# Exploring substitutions in an antibody Fv against an ASCH domain-containing protein

The target is an ASCH domain-containing protein from the Parcubacteria group: MPNKAYTLRFSKVNRDSWNAIRLGAKKIETRAATVRYREIRAGDTLAFVCGRTRFKKRARRVRIFPTVASLLRTYRVTDINPYLSSAKELRAKYDSFSKYREKIRRHGLIAIELKE

The starting antibody Fv is: VH: EVQLQQSGPELVQPGASVKISCKTSGYDSSYLYIHWVKQSHGKSLEWIGGIFFGNGRTSYKQSFKDKATLTVDKSSSTAYMELNSLTSEDSAVYYCATRTGNYWGQGTLVTVSA VL: DILLTQSPAILSVSPGERVSFSCRASQSVIDNLHWFQQRINGSPRLLIEYATDLASGIPSRFSGSGSGTDFTLTINSVESEDIADYYCQQDRNNPSTFGSGTKLEIK

Co-folded model of the target and the binder:
């Protein structure tokens, strides 16, 4: 199948996560697995946008998890967010996003392993 | 792109400590994760641990937990590894590298001599 | 800890020959297996990431294959500059581990 391109936007308050992806410290991007993200497949191109700046990565592997607990059975917290070290901190980070607790409960999480 | 420049070779006595530097350039170091690797003469590579510049958090191989201390200085874009209580078994080349393995320092030879 | 077993320890071949390096993991690393070249007195150089993905700037004569526990690095036509030690590395599980290496010699 031909590879597709998707845009993942970051607010300015999340610029540190965007830069961590750009420089490889954050190996796994996660989002609530809403319809627009569930189409992403291995090999797809991802444009990471923060303000007026952007860079691209490719999706190496894509997985969907029903819960944060199931996500953390597969990935270390530091691979998802290198600033965090515990499940409690990660849940608090997700809770800081608008309606994200509900979105995760309803849709689960998509985890995207990244490569250049 | 990213460049990692390590401090020069060290000749030290048993029981001493040594602090190896790894200066990063080419990118904002605040978002780099640096790994440290040991290579004894004629032997394979051994992962020691890693450190994230962003918050200074560390991860260590258990066998190095009491041997090595990893730190970073964001203002100088430099990562450090301190090795304590040196013995002849610590004689090796030590490398710093980025988390992805794309960029490696040139290595720092540590020789522990009686 | 995941043990990576590289075989053989030494490969001795003529220029232009095809050569393959074996790396076997003590448990599945899926595709989190990377290959490095180290020339004498040099730093490790990433050749292949994620079992099959050629790293930036690496000549196309290098390729990688395998998944799970059995992995192969191949040079399809060996050149004199390929004289080096070759290592596999897994980073699926902490601690990350390296194989014992295979030395490539040119006759």
């Amino acid at each position: 199948m031909p590879n597709k391109a998707y845009t993942l936007r970051f607010s300015k308050v999340n610029r540190d996560s965007w830069n961590a992806i750009r420089l490889g410290a954050k190996k796994i991007e996660t989002r609530a697995a809403t319809v627009r993200y569930r189409e992403i497949r291995a090999g797809d191109t991802l444009a990471f946008v923060c303000g007026r700046t952007r860079f691209k990565k490719r999706a190496r592997r894509v997985r969907i998890f029903p819960t944060v607990a199931s996500l953390l059975r597969t990935y270390r917290v530091t691979d998802i967010n290198p600033y965090l070290s515990s499940a409690k901190e990660l849940r608090a980070k997700y809770d800081s996003f608008s309606k994200y607790r509900e979105k995760i409960r309803r849709h689960g999480l998509i985890a995207i392993e990244l490569k250049e | 792109e990213v460049q990692l420049q390590q401090s020069g070779p060290e000749l030290v006595q048993p029981g001493a400590s040594v602090k190896i530097s790894c200066k990063t350039s080419g990118y904002d170091s605040s978002y780099l994760y640096i790994h440290w690797v040991k290579q004894s003469h004629g032997k394979s590579l051994e992962w020691i641990g890693g450190i994230f510049f962003g918050n200074g958090r560390t991860s260590y191989k258990q066998s190095f937990k009491d041997k090595a201390t990893l730190t970073v200085d964001k203002s100088s874009s430099t990562a450090y590894m301190e090795l304590n209580s040196l013995t002849s078994e610590d004689s090796a080349v030590y490398y710093c590298a980025t988390r992805t393995g794309n960029y490696w320092g040139q290595g720092t030879l540590v020789t522990v001599s009686a | 800890d995941i043990l990576l077993t590289q075989s053989p320890a030494i490969l001795s071949v003529s220029p232009g020959e095809r050569v393959s390096f074996s790396c076997r993991a003590s448990q599945s690393v899926i595709d989190n297996l990377h290959w490095f070249q180290q020339r004498i007195n040099g730093s490790p150089r990433l050749l292949i990431e994620y079992a099959t993905d050629l790293a930036s700037g690496i000549p196309s004569r290098f390729s990688g294959s395998g998944s799970g526990t059995d992995f192969t690095l191949t040079i399809n036509s060996v050149e004199s500059e390929d004289i080096a030690d070759y290592y596999c590395q897994q980073d699926r599980n902490n601690p990350s581990t390296f194989g014992s290496g295979t030395k490539l010699e040119i006759k």

The site combines a helix bearing D16, N19, A20 and L23, loops around A25 and Y83, and a basic surface that includes K27, R60, R61, R63 and R76. Target residues have no prefix, while H: and L: mark the antibody's heavy and light chains. Numbering is sequential along each chain.

All structures and binding outcomes here are predictions, with no experimental measurements behind them. Each step modifies the parent, the best design so far, and is judged against it.

## Step 1: H:Y31W

Tryptophan replaces H:Y31 in CDR-H1, which hydrogen-bonds to D16 and lies against D16, N19, A20 and L23. The variant is predicted to bind much more weakly. It cannot be placed reliably on the target; perhaps the larger ring, lacking a hydroxyl, fits the helix poorly.

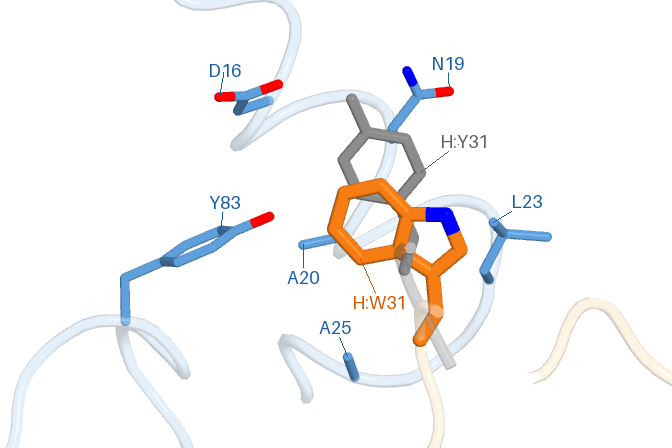
H:Y31W near D16, N19, A20 and L23, with the old side chain gray, the new one orange and target residues blue. In every panel, a dashed line is a polar contact in that particular model; only those that persist from model to model count as bonds in the text.

## Step 2: L:S96E

L:S96 in CDR-L3, which makes no consistent target contact, becomes glutamate. This is predicted to be beneficial, and the variant becomes the parent. L:E96 forms a salt bridge with R76, suggesting that the longer, acidic side chain reaches a charge serine cannot use. Elsewhere, H:Y33 gains contact with P82 and L:R92 hydrogen-bonds to the R73 backbone, while H:R57 loses its packing against S85.

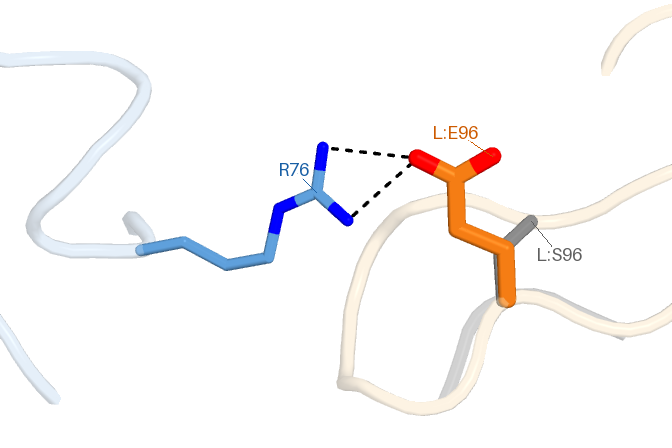
L:S96E beside R76, with the old binder overlaid on the new pose.

## Step 3: H:R99H and L:D31Y

Histidine replaces H:R99 in CDR-H3, and tyrosine replaces L:D31 in CDR-L1. The arginine pairs with D79, hydrogen-bonds to T78 and the A25 backbone, and rests against K27; the aspartate pairs with R60 and R61. Together the substitutions are predicted to be strongly deleterious. No dependable pose emerges, and either lost charge could be responsible.

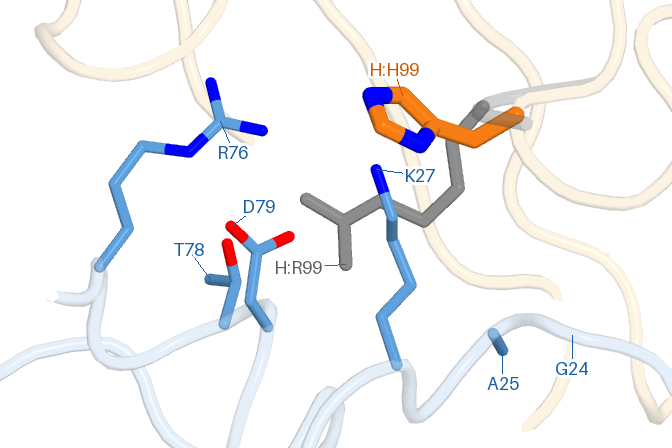
H:R99H overlaid on the parent's pose, near A25, K27, T78 and D79.

## Step 4: H:R99A

Now H:R99 alone, the partner of A25, K27, T78 and D79, becomes alanine. Predicted binding is much weaker. Alanine offers only a backbone hydrogen bond to K27, and the H:Y33–A25 and L:Y50–K27 contacts disappear. Arginine's reach and charge seem to organize this region, despite the positive R76 nearby.

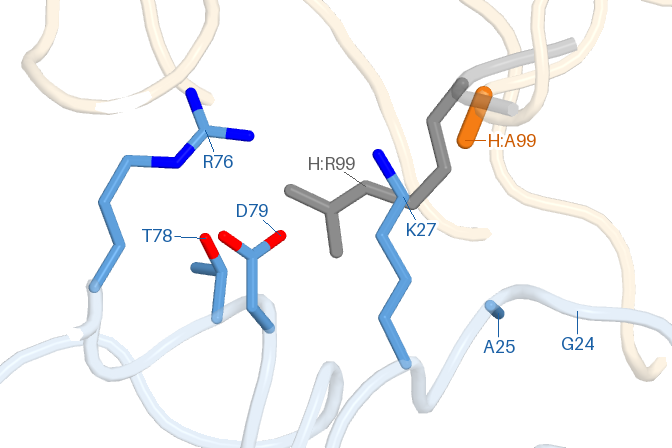
H:R99A among A25, K27, R76, T78 and D79.

## Step 5: L:E96M

Methionine takes the place of L:E96, the salt-bridge partner of R76. The substitution is predicted to be highly deleterious. Methionine only grazes R76, and the H:Y33–P82 and L:R92–T74 contacts are lost. Together with the serine result, this suggests that length is useful here only with negative charge.

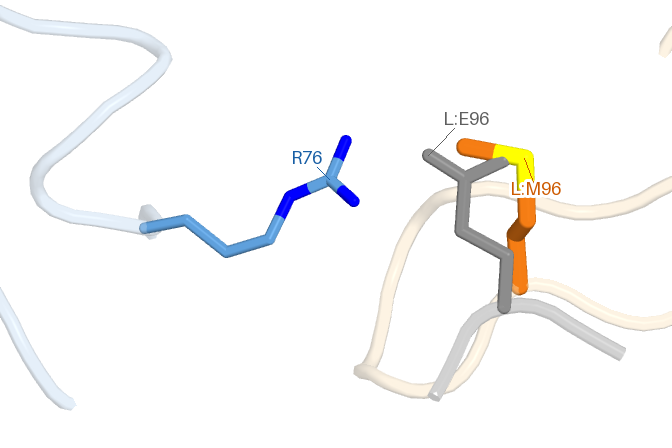
L:E96M next to R76.

## Step 6: L:Y50L

L:Y50 in CDR-L2 hydrogen-bonds to K27 and leans against R60. With leucine there, the Fv is predicted to bind more weakly. Leucine still touches R60 and adds a backbone hydrogen bond to it, but H:R99 loses its packing against A25. The missing bond to K27 is a likely cost.

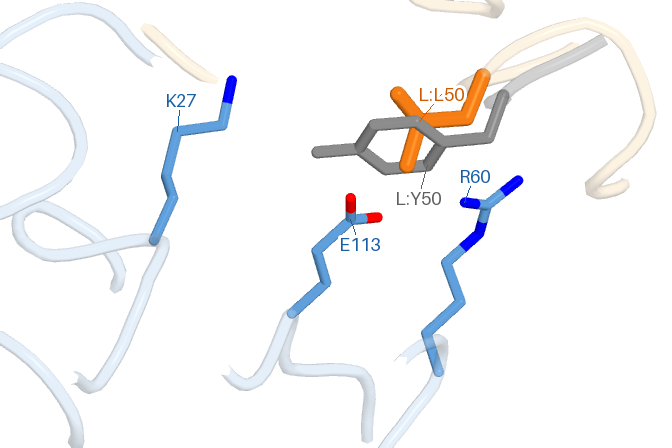
L:Y50L with K27, R60 and E113.

## Step 7: L:Y50K

The same tyrosine, spanning K27 and R60, becomes lysine. This variant is also predicted to bind more weakly. Lysine contacts R60 much as leucine does and pairs with E113. That salt bridge apparently cannot make up for losing the K27 bond and some heavy-chain packing against A25 and P82.

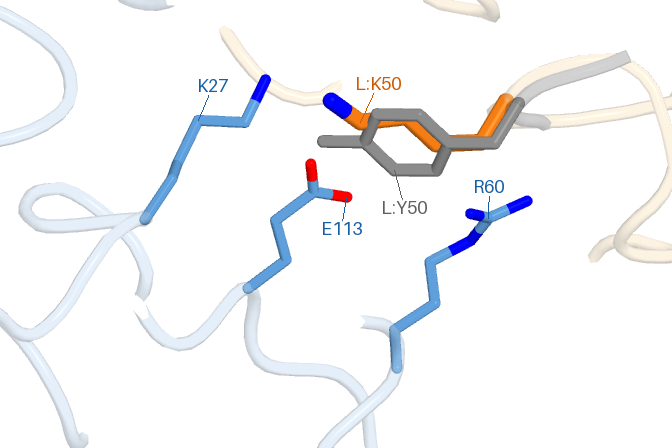
L:Y50K with K27, R60 and E113.

## Step 8: L:I30R and L:Y50F

Arginine replaces L:I30 in CDR-L1, which brushes R61, R63 and T74, while phenylalanine replaces L:Y50, the partner of K27 and R60. The pair is predicted to be strongly deleterious. L:R30 hydrogen-bonds to T74 but sits near the positive R63, and L:F50 retains only the R60 contact. Repulsion, the missing hydroxyl or both may be to blame.

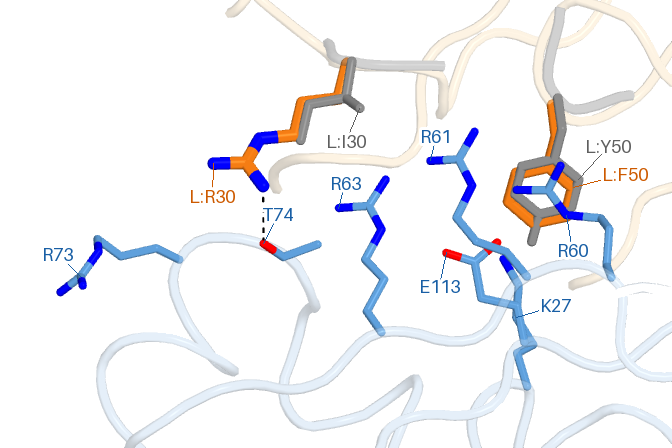
L:I30R and L:Y50F near K27, R60, R63 and T74.

## Step 9: H:R57N

H:R57 in CDR-H2, which hydrogen-bonds to S85 and pairs with E89, becomes asparagine. The variant is predicted to bind more tightly and takes over as parent. H:N57 hydrogen-bonds to the backbone of P82 and L84. A short amide seems to suit this loop well enough to outweigh the lost salt bridge.

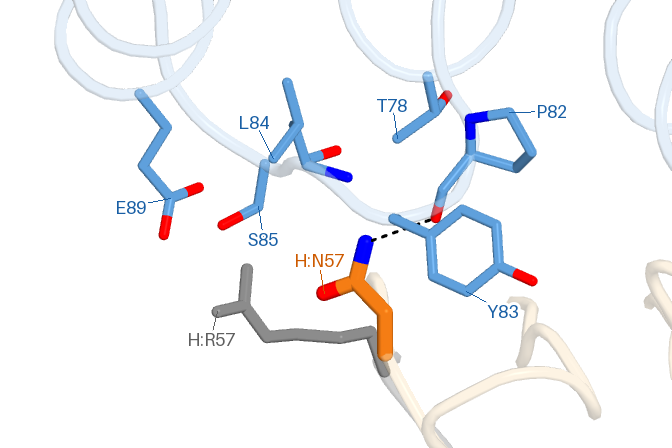
H:R57N beside P82, L84, S85 and E89.

## Step 10: H:Y33R

Arginine replaces H:Y33 in CDR-H1, which rests on A25 and P82. Much weaker binding is predicted. H:R33 touches T78 and bonds to the P82 backbone, while H:N57 shifts from P82 and L84 to Y83, and H:F52 loses A25. The arginine probably disturbs its neighbors more than its own contacts can repay.

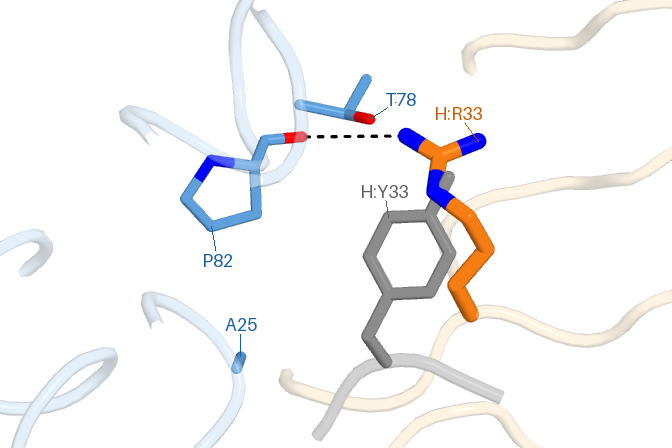
H:Y33R with A25, T78 and P82.

## Step 11: H:Y27V and L:I30E

H:Y27 in CDR-H1, lying against L23, becomes valine, and L:I30, now just skimming R61, becomes glutamate. The combination is predicted to be beneficial, and both substitutions enter the parent. Valine keeps the L23 contact, and L:E30 forms a salt bridge with R63. Charge pairing is a plausible explanation, but neither substitution is tested alone.

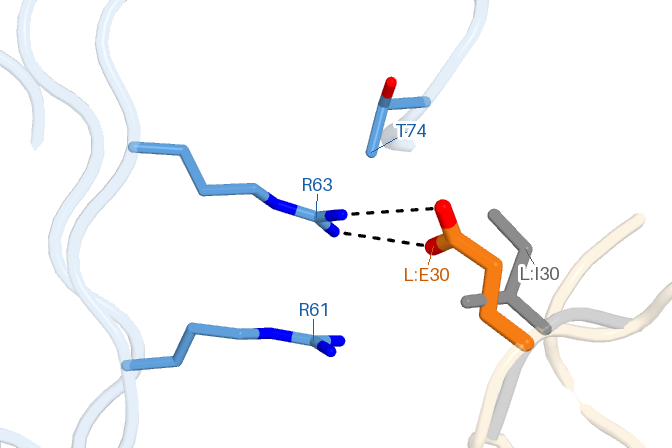
L:I30E near R61, R63 and T74.

## Step 12: H:Y31T and L:D91E

Threonine replaces H:Y31, which contacts D16, N19 and L23, and glutamate replaces L:D91, the CDR-L3 salt-bridge partner of K27. The Fv is predicted to bind more weakly. L:E91 keeps the bridge, while H:T31 touches D16, N19 and A20, and H:L32 picks up L23. Losing the hydrogen bond to D16 may matter, though the longer acid could also contribute.

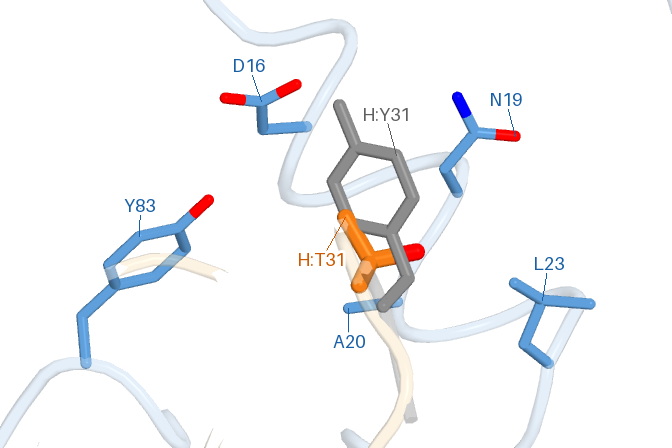
H:Y31T against D16, N19, A20 and L23.

## Step 13: H:N55T

H:N55 in CDR-H2 touches Y83 and hydrogen-bonds to its backbone. Substituting threonine is predicted to be deleterious. The packing survives but the bond does not, and the H:N57 backbone bonds and H:Y33–P82 contact go too. The asparagine may hold CDR-H2 in register with the target loop.

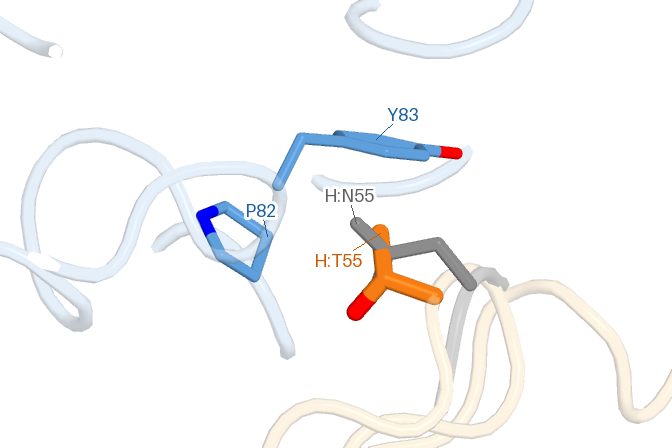
H:N55T beside P82 and Y83.

## Step 14: H:N57M

Methionine replaces H:N57, which bonds to the backbone of P82 and L84. The result is predicted to bind far more weakly. Methionine lies along Y83, L84 and S85, and H:R99 loses its packing against K27. Nonpolar contact appears to be a poor exchange for the amide's hydrogen bonds.

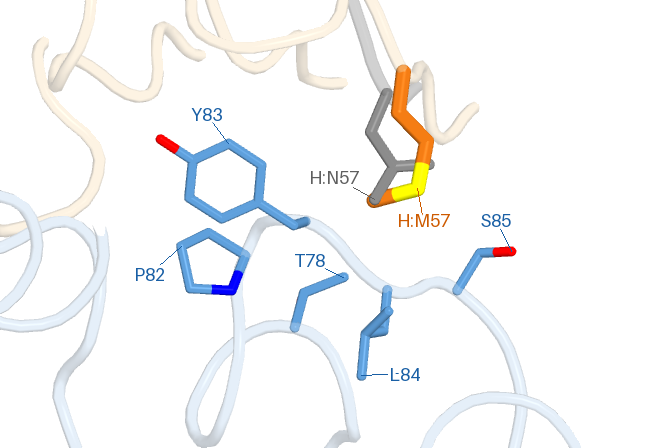
H:N57M along P82, Y83, L84 and S85.

## Step 15: H:N55W and H:S59Y

In CDR-H2, the Y83 partner H:N55 becomes tryptophan, and H:S59, in marginal contact with T78, becomes tyrosine. This is predicted to be highly deleterious. Tryptophan touches Y83 without bonding to it, tyrosine finds no stable partner, and the H:N57–L84 and L:Y50–K27 bonds vanish. The loss at H:N55 echoes step 13, but either bulky ring might add strain.

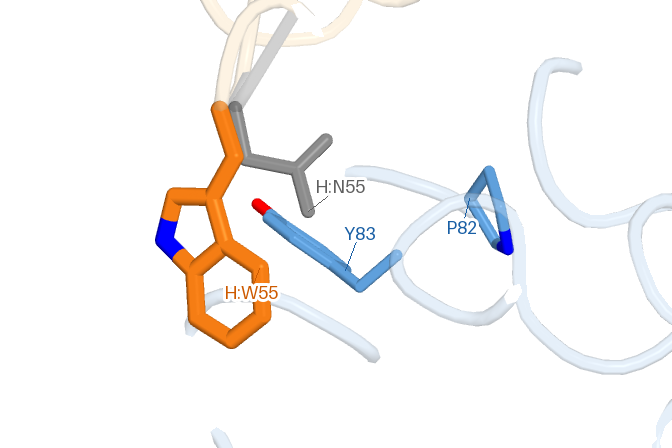
H:N55W beside P82 and Y83.

## Step 16: L:Y50E and L:N94Q

Glutamate replaces L:Y50, which contacts K27 and R60, and glutamine replaces L:N94 in CDR-L3, which hydrogen-bonds to R76. The variant is predicted to bind much more weakly. Its placement is too uncertain for contacts to explain why, even though an acid might seem suited to these basic neighbors.

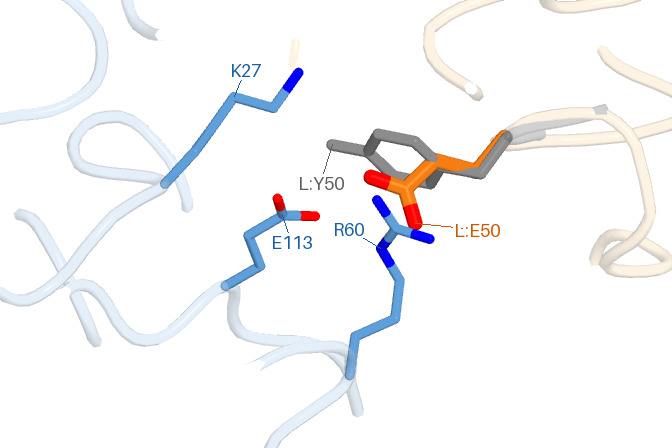
L:Y50E overlaid on the parent's pose, near K27, R60 and E113.

## Step 17: H:F52W and L:N93D

H:F52 in CDR-H2, nestled against A25, P82 and Y83, becomes tryptophan. L:N93 in CDR-L3, which scarcely reaches R76, becomes aspartate. The predicted effect is strongly deleterious, with no well-defined pose. Tryptophan may overfill the space, but the substitutions' effects cannot be separated.

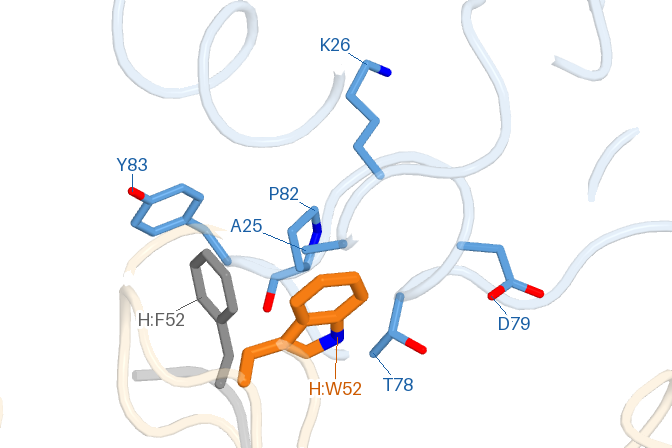
H:F52W overlaid on the parent's pose, near A25, P82 and Y83.

## Step 18: L:D31P

Proline replaces L:D31, which pairs with R60 and R61 but lies near the acidic E113. Binding is predicted to be weaker. Proline makes only glancing contacts, and L:E30 loses R63, although L:D53 gains a salt bridge with R60. The aspartate's attraction to the arginines probably outweighs its repulsion from E113.

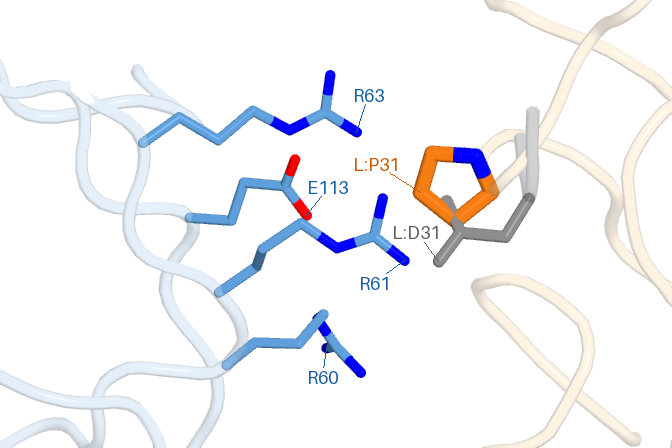
L:D31P among R60, R61, R63 and E113.

## The final design

The best design is the parent established in step 11: VH: EVQLQQSGPELVQPGASVKISCKTSGVDSSYLYIHWVKQSHGKSLEWIGGIFFGNGNTSYKQSFKDKATLTVDKSSSTAYMELNSLTSEDSAVYYCATRTGNYWGQGTLVTVSA VL: DILLTQSPAILSVSPGERVSFSCRASQSVEDNLHWFQQRINGSPRLLIEYATDLASGIPSRFSGSGSGTDFTLTINSVESEDIADYYCQQDRNNPETFGSGTKLEIK

It carries H:Y27V, H:R57N, L:I30E and L:S96E. It is predicted to bind much more tightly than the starting Fv, and its interface is modelled with confidence.

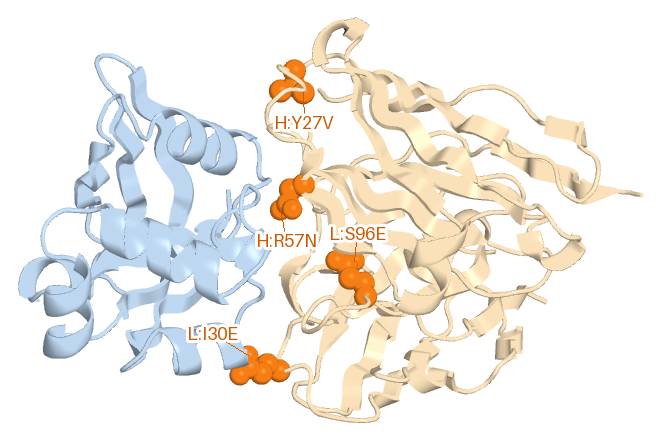
The final complex, with the target pale blue, the binder pale orange and side chains that differ from the start as orange spheres.

## What this target wants from a binder

The predictions favor light-chain acids facing the basic surface: L:E96 at R76, L:D31 at R60 and R61, and, on less direct evidence, L:E30 at R63 and L:D91 at K27. Between K27 and R60, they favor L:Y50, which supplies both a ring and a hydroxyl.

On the heavy chain, they favor the long, positive H:R99 reaching T78 and D79, and the short amides H:N55 and H:N57 bonding to the backbone from P82 to L84. Aromatic residues complete the modelled interface, with H:Y31 on the helix and H:Y33 and H:F52 against A25 and P82.

The predictions disfavor removing paired charges, trading hydrogen bonds for nonpolar contact, and placing basic residues at H:Y33 or L:Y50. Every tryptophan variant also fares poorly, though only H:Y31W is tested alone. A new contact seems to help mainly when the surrounding network stays largely intact.